Biochemist: The target is a DUF5753 domain-containing protein from Streptomyces, possibly just one domain of it: MFEVGVIPGLLQTPEYARVIEDGNVRRGTLSPEQARERVEFLVQRQASLVRRVAPMVIVVLDESCIRRPIGKPAVMDAQLARLVEFADQPNTTLQVAPYAIGERRPFNRLVNLLTLSDRSVVSYVESETHGRLDRELTSVLPLVRAYHQLQTEALSQADSVAMIQQVRKGTS

The starting design is a 64-residue minibinder: NAPRVRRAAWRVLGLFPGFQSRRKDADVSYRRDGDRFTVRLYNPALNRTVYVNISAADVDQLSR

Here is the predicted structure of the unmutated complex.
């Protein structure tokens, strides 16, 4: 997974997710009911992932994801704490892509790559108006290559967790 | 072939955790572009659109 500006949905706390969706209600793009349904769907999606036990989950967050304040400081602190807990799990990797990468950052939006139980790779790319899920090799392989390069340029997991913990100290 | 394309699209989405719980409520359309399909799935409860790109081979394999 790679994400810019907002923590990826699979890693969001419900409180963080609610702040995001409530913003959509204020902008008039969602009804309050639709916002509730989105948070509920997110929780179901996260629970389904846990039940599937032991997929390798590799996440690279743009530095903006951990620095952008969302909700009250306690909401953001709990969200960052969840990222640290995620990084401590045995089949996970969490990295931060620092601002210093500059123009070498290959993505400007959410890009999610899933390796499935049959070993095929599926991409999910989200824009402002829709998501796009893709199995076509010609579409997926360039994303896999760019994602590999991104991992080589990102902070180590240890340095990424240290950065997250420093951000937490500033938000509490 | 619309029912087969629809089934294949939902099978690909079923690989993505949690999304299956809402498929009965979704509006489905699709467009063919050569040997590929772009299936549009709109969920009014979420106000969310997802496009699923699959090949004709995927439809044959996944619609069985």

How does it sit?

Structural biologist: Every structure and outcome here is computed, not measured in an assay. The binder's third strand pairs with the backbone of target Gly131 and Leu133. Its first helix and the following loop meet target Leu114, Leu116 and Leu133, while another loop lies against the target helix bearing Arg38 and Phe41.

Biochemist: Are glutamines in place of the binder's Phe16 and Leu46 bad news for binding?

Structural biologist: No, the prediction is neutral, so the start remains the running best. Gln16 keeps target Leu133 and trades Leu114 for Tyr124. Gln46 loses target Glu37 but retains Phe41 and the backbone hydrogen bond to Arg38.

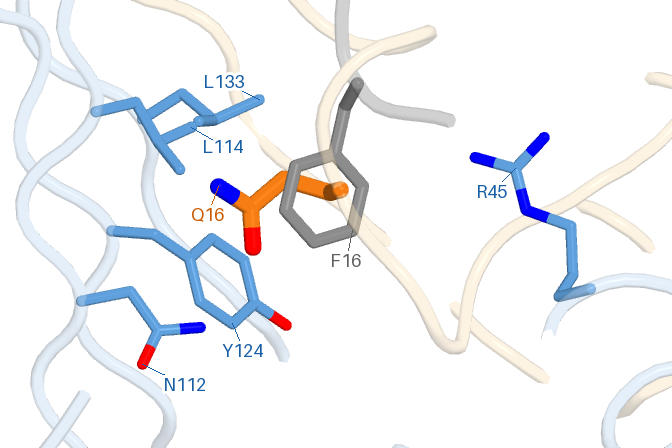
Glutamine (orange) in place of Phe16 (gray), with target residues including Leu114, Tyr124 and Leu133 in blue. In every panel, a dashed line is a polar contact in that particular model; the text goes by what most predictions agree on, which may be fewer bonds.

Biochemist: Assume histidine in place of Gly18 and leucine in place of Phe19. Is binding predicted to drop?

Structural biologist: No, it's predicted to stay level. His18 reaches target Leu10, and position 19 moves from target Phe41 to Tyr124. The binder's first helix loses contacts, perhaps offsetting any gain.

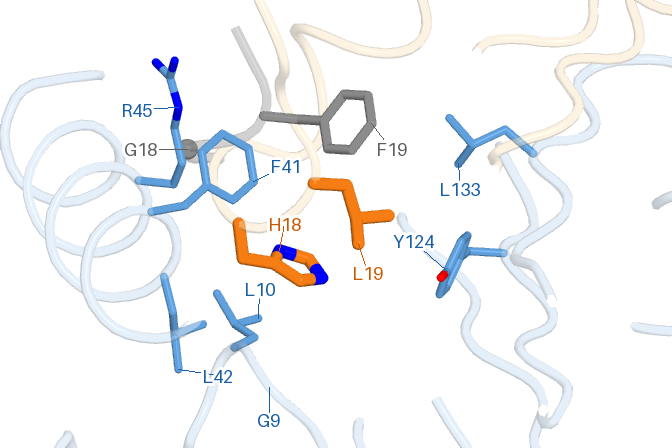
Histidine and leucine in place of Gly18 and Phe19, near target Leu10, Phe41 and Tyr124, with the old binder overlaid on the new pose.

Biochemist: Any benefit from arginine in place of Ser21 and phenylalanine in place of Asn53?

Structural biologist: No predicted benefit, and no harm. Hydrogen bonds to target Gln44, Arg132 and Asp134 go, but Phe53 rests against that arginine and preserves the backbone pairing with target Leu133.

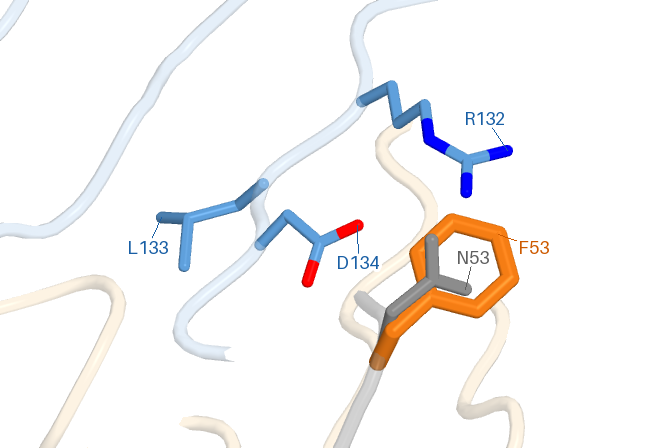
Phenylalanine in place of Asn53, beside target Arg132, Leu133 and Asp134.

Biochemist: Would you expect leucine in place of Val12 to help engage the target?

Structural biologist: Yes, it's expected to help, and this becomes the running best. Valine touches target Arg135; leucine also reaches target Leu133, as does the binder's Leu13 now. The longer side chain probably covers that hydrophobic patch better.

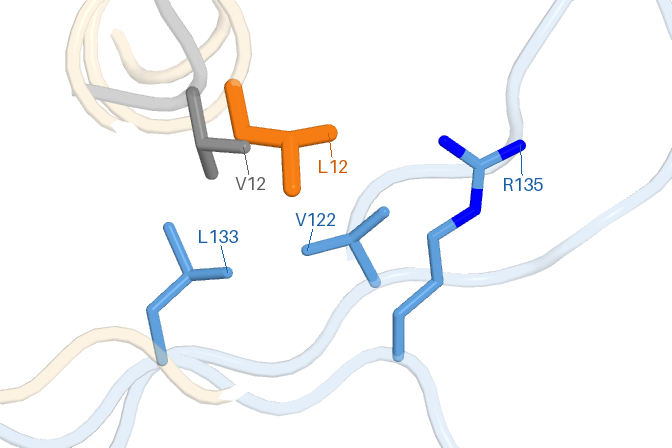
Leucine in place of Val12, beside target Val122, Leu133 and Arg135.

Biochemist: What's the likely effect of asparagine in place of Phe16 and serine in place of Pro44?

Structural biologist: A predicted loss in binding. Phe16 nestles among target Leu114, Val122, Tyr124 and Leu133, a patch asparagine hardly reaches. Position 44 switches its backbone bond from target Gln34 to Arg38. Lost packing may matter, though the longer glutamine is tolerated at 16 in the earlier pair.

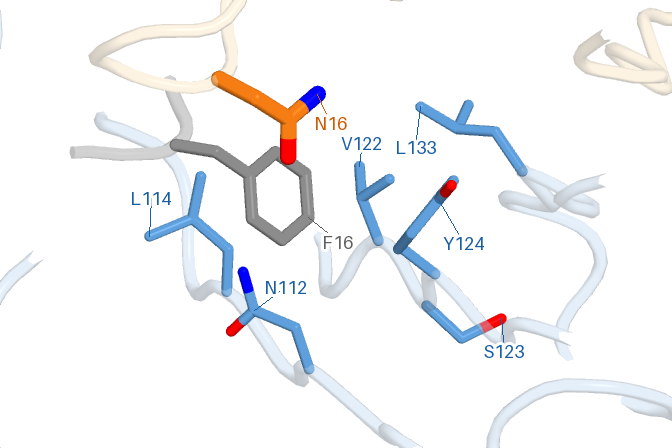
Asparagine in place of Phe16, near target Leu114, Val122, Tyr124 and Leu133.

Biochemist: How does the variant with glutamate in place of Gly18 compare with the running best?

Structural biologist: Its predicted affinity falls far short. Glycine only grazes target Phe41 and Arg45, and the variant can't be placed reliably, so contacts offer no explanation. The histidine variant suggests glycine itself isn't essential.

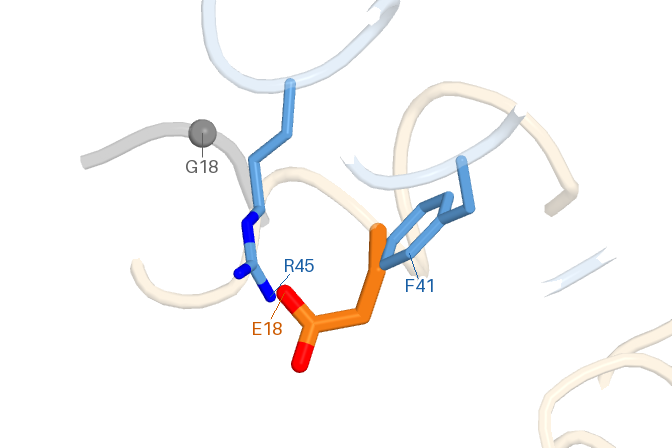
Glutamate in place of Gly18, overlaid on the earlier design's pose near target Phe41 and Arg45.

Biochemist: Is it bad news to put histidine in place of Phe19 and phenylalanine in place of Leu62?

Structural biologist: No, good news: predicted binding rises, and both carry forward. The old residues scarcely meet the target. His19 lies against target Tyr124 and hydrogen-bonds to Glu126, while Phe62, on the second helix, reaches target Leu116 and Arg135. Either mutation could be responsible.

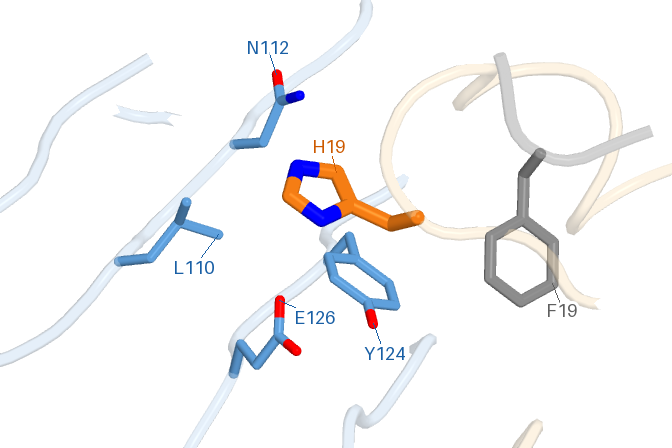
Histidine in place of Phe19, near target Tyr124 and Glu126, with the old binder overlaid on the new pose.

Biochemist: Suppose we have aspartate in place of Pro17 and tyrosine in place of Arg48. Does binding drop?

Structural biologist: No, it's predicted to hold. Asp17 loses proline's contact with target Leu49. Tyr48 exchanges a salt bridge to target Glu126 for packing and hydrogen bonds along target Ser127 to Gly131, possibly an even trade.

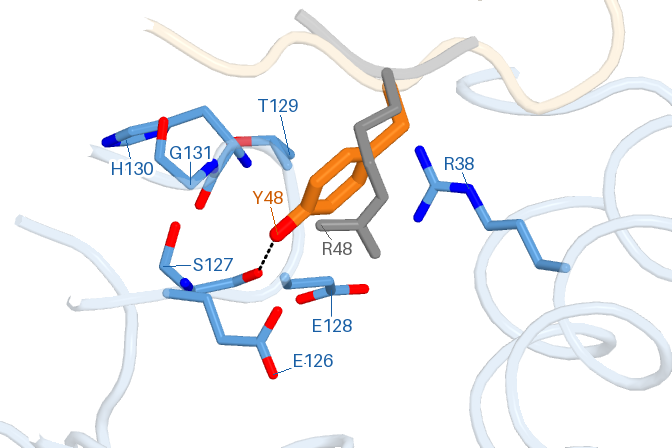
Tyrosine in place of Arg48, near target Arg38 and Glu126 through Gly131.

Biochemist: Any gain from aspartate in place of Asn47 and threonine in place of Ser55?

Structural biologist: Neither gain nor harm is predicted. At one end of the third strand, position 47 gives up hydrogen bonds to target Thr29 and Arg38. At the other, Thr55 picks up target Glu136.

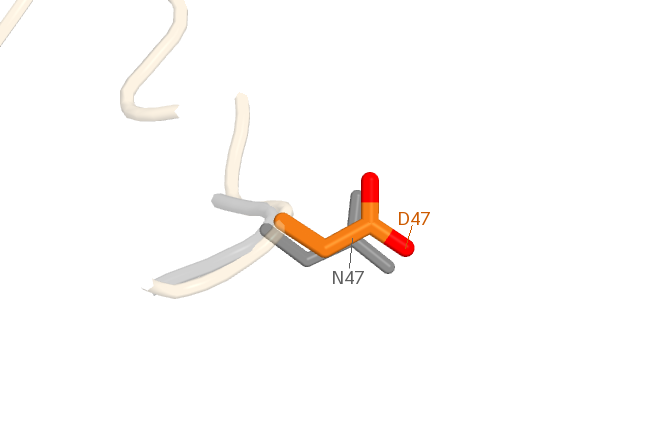
Aspartate in place of Asn47, with the old binder overlaid on the new pose and no target residue close enough to draw.

Biochemist: Should serine in place of Asn53 help engagement?

Structural biologist: No, it's expected to hinder it badly. Backbone pairing survives, but the hydrogen bond to target Asp134 goes and the binder shifts, separating its Leu12 from target Arg135. The Phe53 variant loses that bond without penalty, so serine may simply be too small to steady the pose.

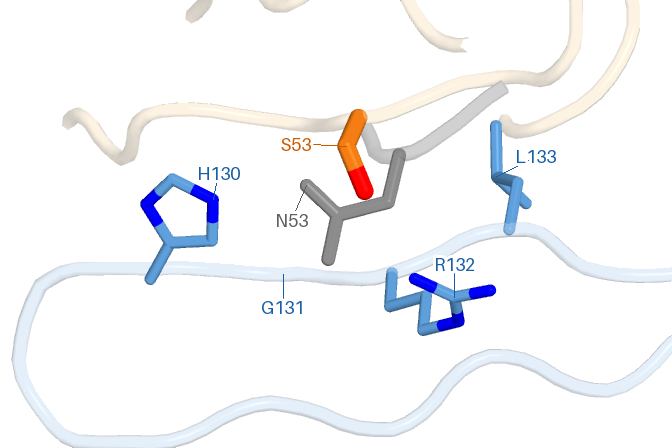
Serine in place of Asn53, near target Gly131 and Leu133, with the old binder overlaid on the new pose.

Biochemist: What's likely with valine in place of Arg48?

Structural biologist: No real change in predicted binding. Valine forfeits the salt bridge to target Glu126 but removes a positive charge near target Arg38. Together with the tyrosine variant, that suggests a permissive position.

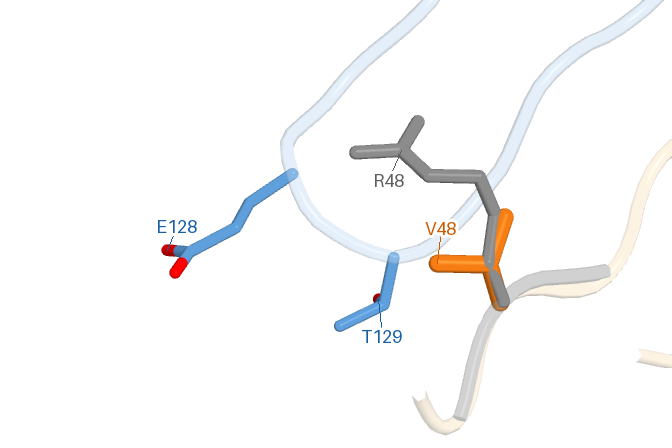
Valine in place of Arg48, near target Glu128 and Thr129, with the old binder overlaid on the new pose.

Biochemist: How does leucine in place of Ser21, with methionine in place of Leu46, compare with the running best?

Structural biologist: It far outperforms it in predicted affinity, and both mutations are kept. Local contacts don't explain why: position 21 still only brushes target Phe41, and Met46 meets target Arg38 and Phe41 as leucine does. The binder's Phe16 and His19 gain backbone hydrogen bonds to target Arg45, so their loop may be better seated.

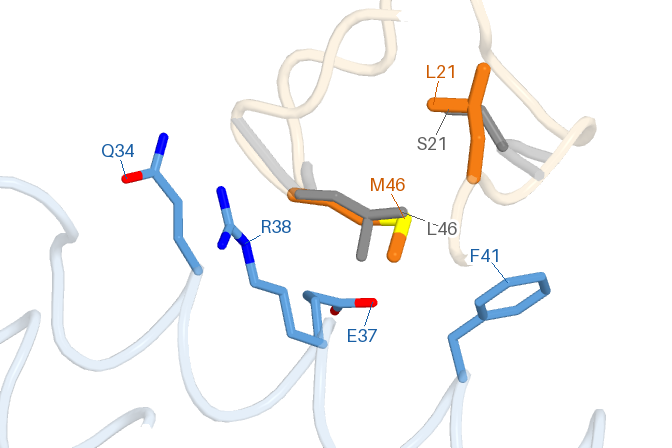
Methionine and leucine in place of Leu46 and Ser21, with target Glu37, Arg38 and Phe41.

Biochemist: Are proline in place of Gln20 and isoleucine in place of Val52 bad news?

Structural biologist: Yes, predicted binding suffers. Position 52 keeps target Leu133 and position 20 stays peripheral, but the binder's Phe16 loses its bond to target Arg45. Proline's rigid backbone might distort the loop, though its effect isn't isolated.

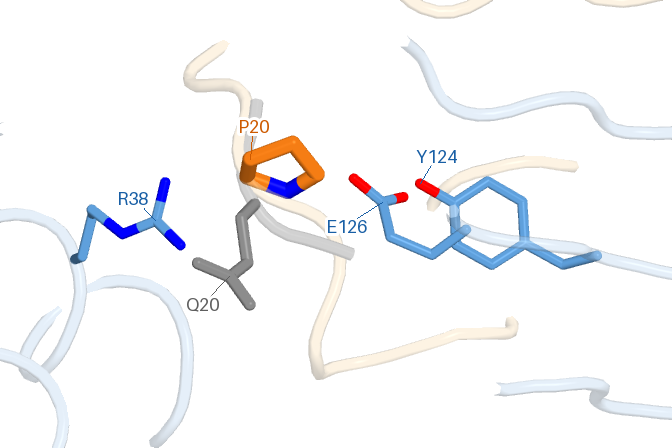
Proline in place of Gln20, near target Arg38, Tyr124 and Glu126, with the old binder overlaid on the new pose.

Biochemist: Assume asparagine in place of Gly14 and glutamate in place of Gln61. Does binding fall?

Structural biologist: Yes, it's predicted to fall sharply. Asn14 adds a hydrogen bond to target Arg45, but Glu61 replaces one to target Asp118 with a pairing of negative charges. Repulsion could contribute, as could lost backbone bonds to target Gln34 and Arg38.

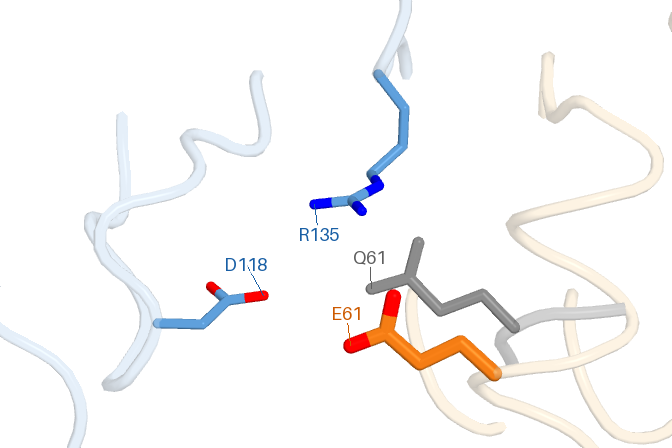
Glutamate in place of Gln61, near target Asp118 and Arg135.

Biochemist: Any benefit from tyrosine in place of Leu15 and alanine in place of Leu21?

Structural biologist: None; they're a large predicted liability. Tyr15 extends beyond target Leu114 to Leu49, Arg52 and Leu116, while Ala21 makes no lasting contact. The binder's Phe16 and Pro17 lose their bonds to target Arg45, so either mutation may unseat the loop despite the added packing.

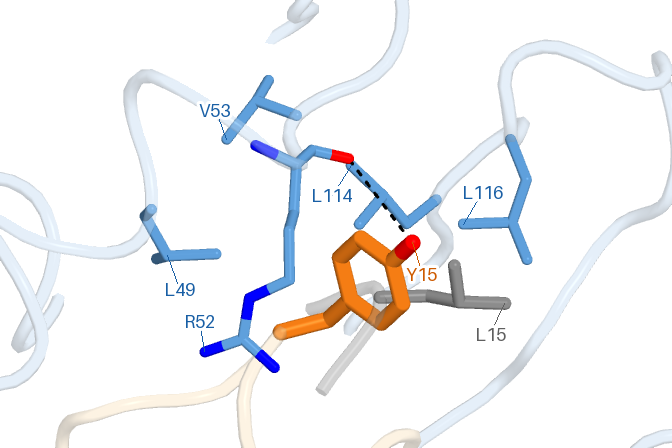
Tyrosine in place of Leu15, among target Leu49, Arg52, Leu114 and Leu116.

Biochemist: Would you expect arginine in place of Ala45 and glutamate in place of Gln61 to help?

Structural biologist: No, they're expected to hinder engagement. The new loop arginine forms a salt bridge with target Glu37, but Glu61 again faces target Asp118. Two losses sharing that glutamate point to repulsion, although it never appears alone.

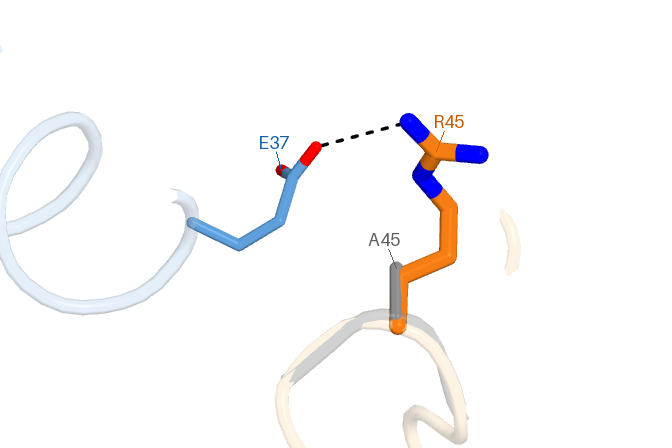
Arginine in place of Ala45, beside target Glu37.

Biochemist: What's the likely effect of glutamines in place of Leu13 and Phe62?

Structural biologist: A large loss in predicted binding. Leu13 covers target Tyr124 and Leu133, and Phe62 covers target Leu116 and Arg135. The glutamines keep almost none of this, probably because polar amides suit that largely greasy surface poorly.

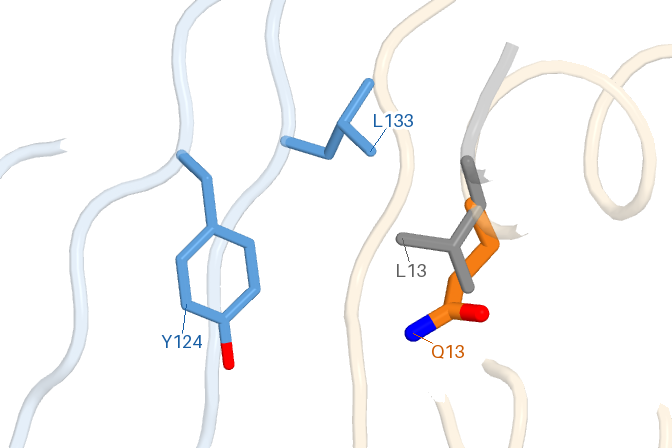
Glutamine in place of Leu13, near target Tyr124 and Leu133.

Biochemist: How does leucine in place of Val50 compare with the running best?

Structural biologist: It falls far short in predicted affinity. Position 50 keeps target Gly131 but loses Tyr124, which the binder's Leu13 also loses. Beta-branched valine favors strands and probably fits this space better.

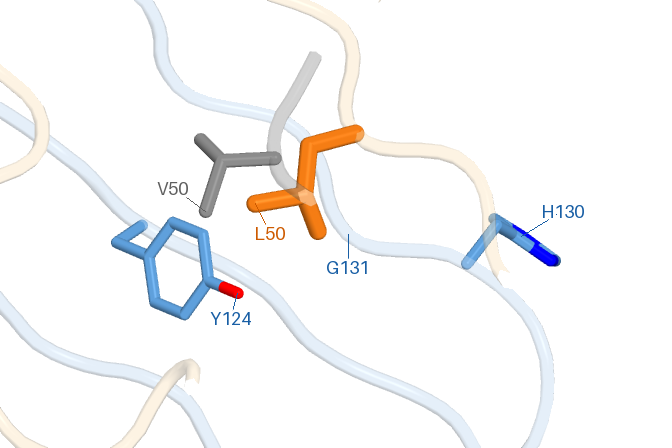
Leucine in place of Val50, near target Tyr124, His130 and Gly131.

Biochemist: Which design comes out best overall?

Structural biologist: The one carrying Leu12, His19, Leu21, Met46 and Phe62, predicted to bind far better than the start, in a confidently modelled pose: NAPRVRRAAWRLLGLFPGHQLRRKDADVSYRRDGDRFTVRLYNPAMNRTVYVNISAADVDQFSR

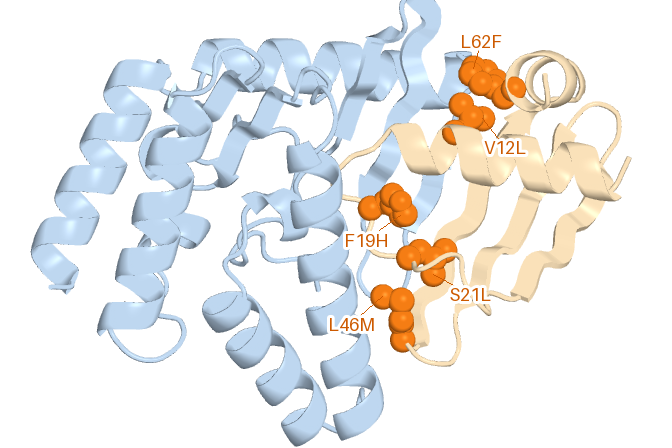
The final complex, with the target pale blue, the binder pale orange and side chains that differ from the start as orange spheres.

Biochemist: So what does this target want from a binder?

Structural biologist: The predictions favor a strand paired with target Gly131 and Leu133, with valine at binder position 50 and something larger than serine at 53. Alongside it, they favor hydrophobic binder residues, Leu12, Leu13, Leu15, Phe16 and Phe62, over target Leu114, Leu116, Tyr124 and Leu133. The best design also bonds its His19 loop to target Arg45 and combines Leu21 with Met46 near target Phe41. Binder positions 47 and 48 look tolerant.

They disfavor Glu18, Leu50 and Ser53 individually. Less certainly, since the mutations come in pairs, they argue against an acid facing target Asp118, polar residues at binder positions 13 and 62, and changes that pull the loop off target Arg45.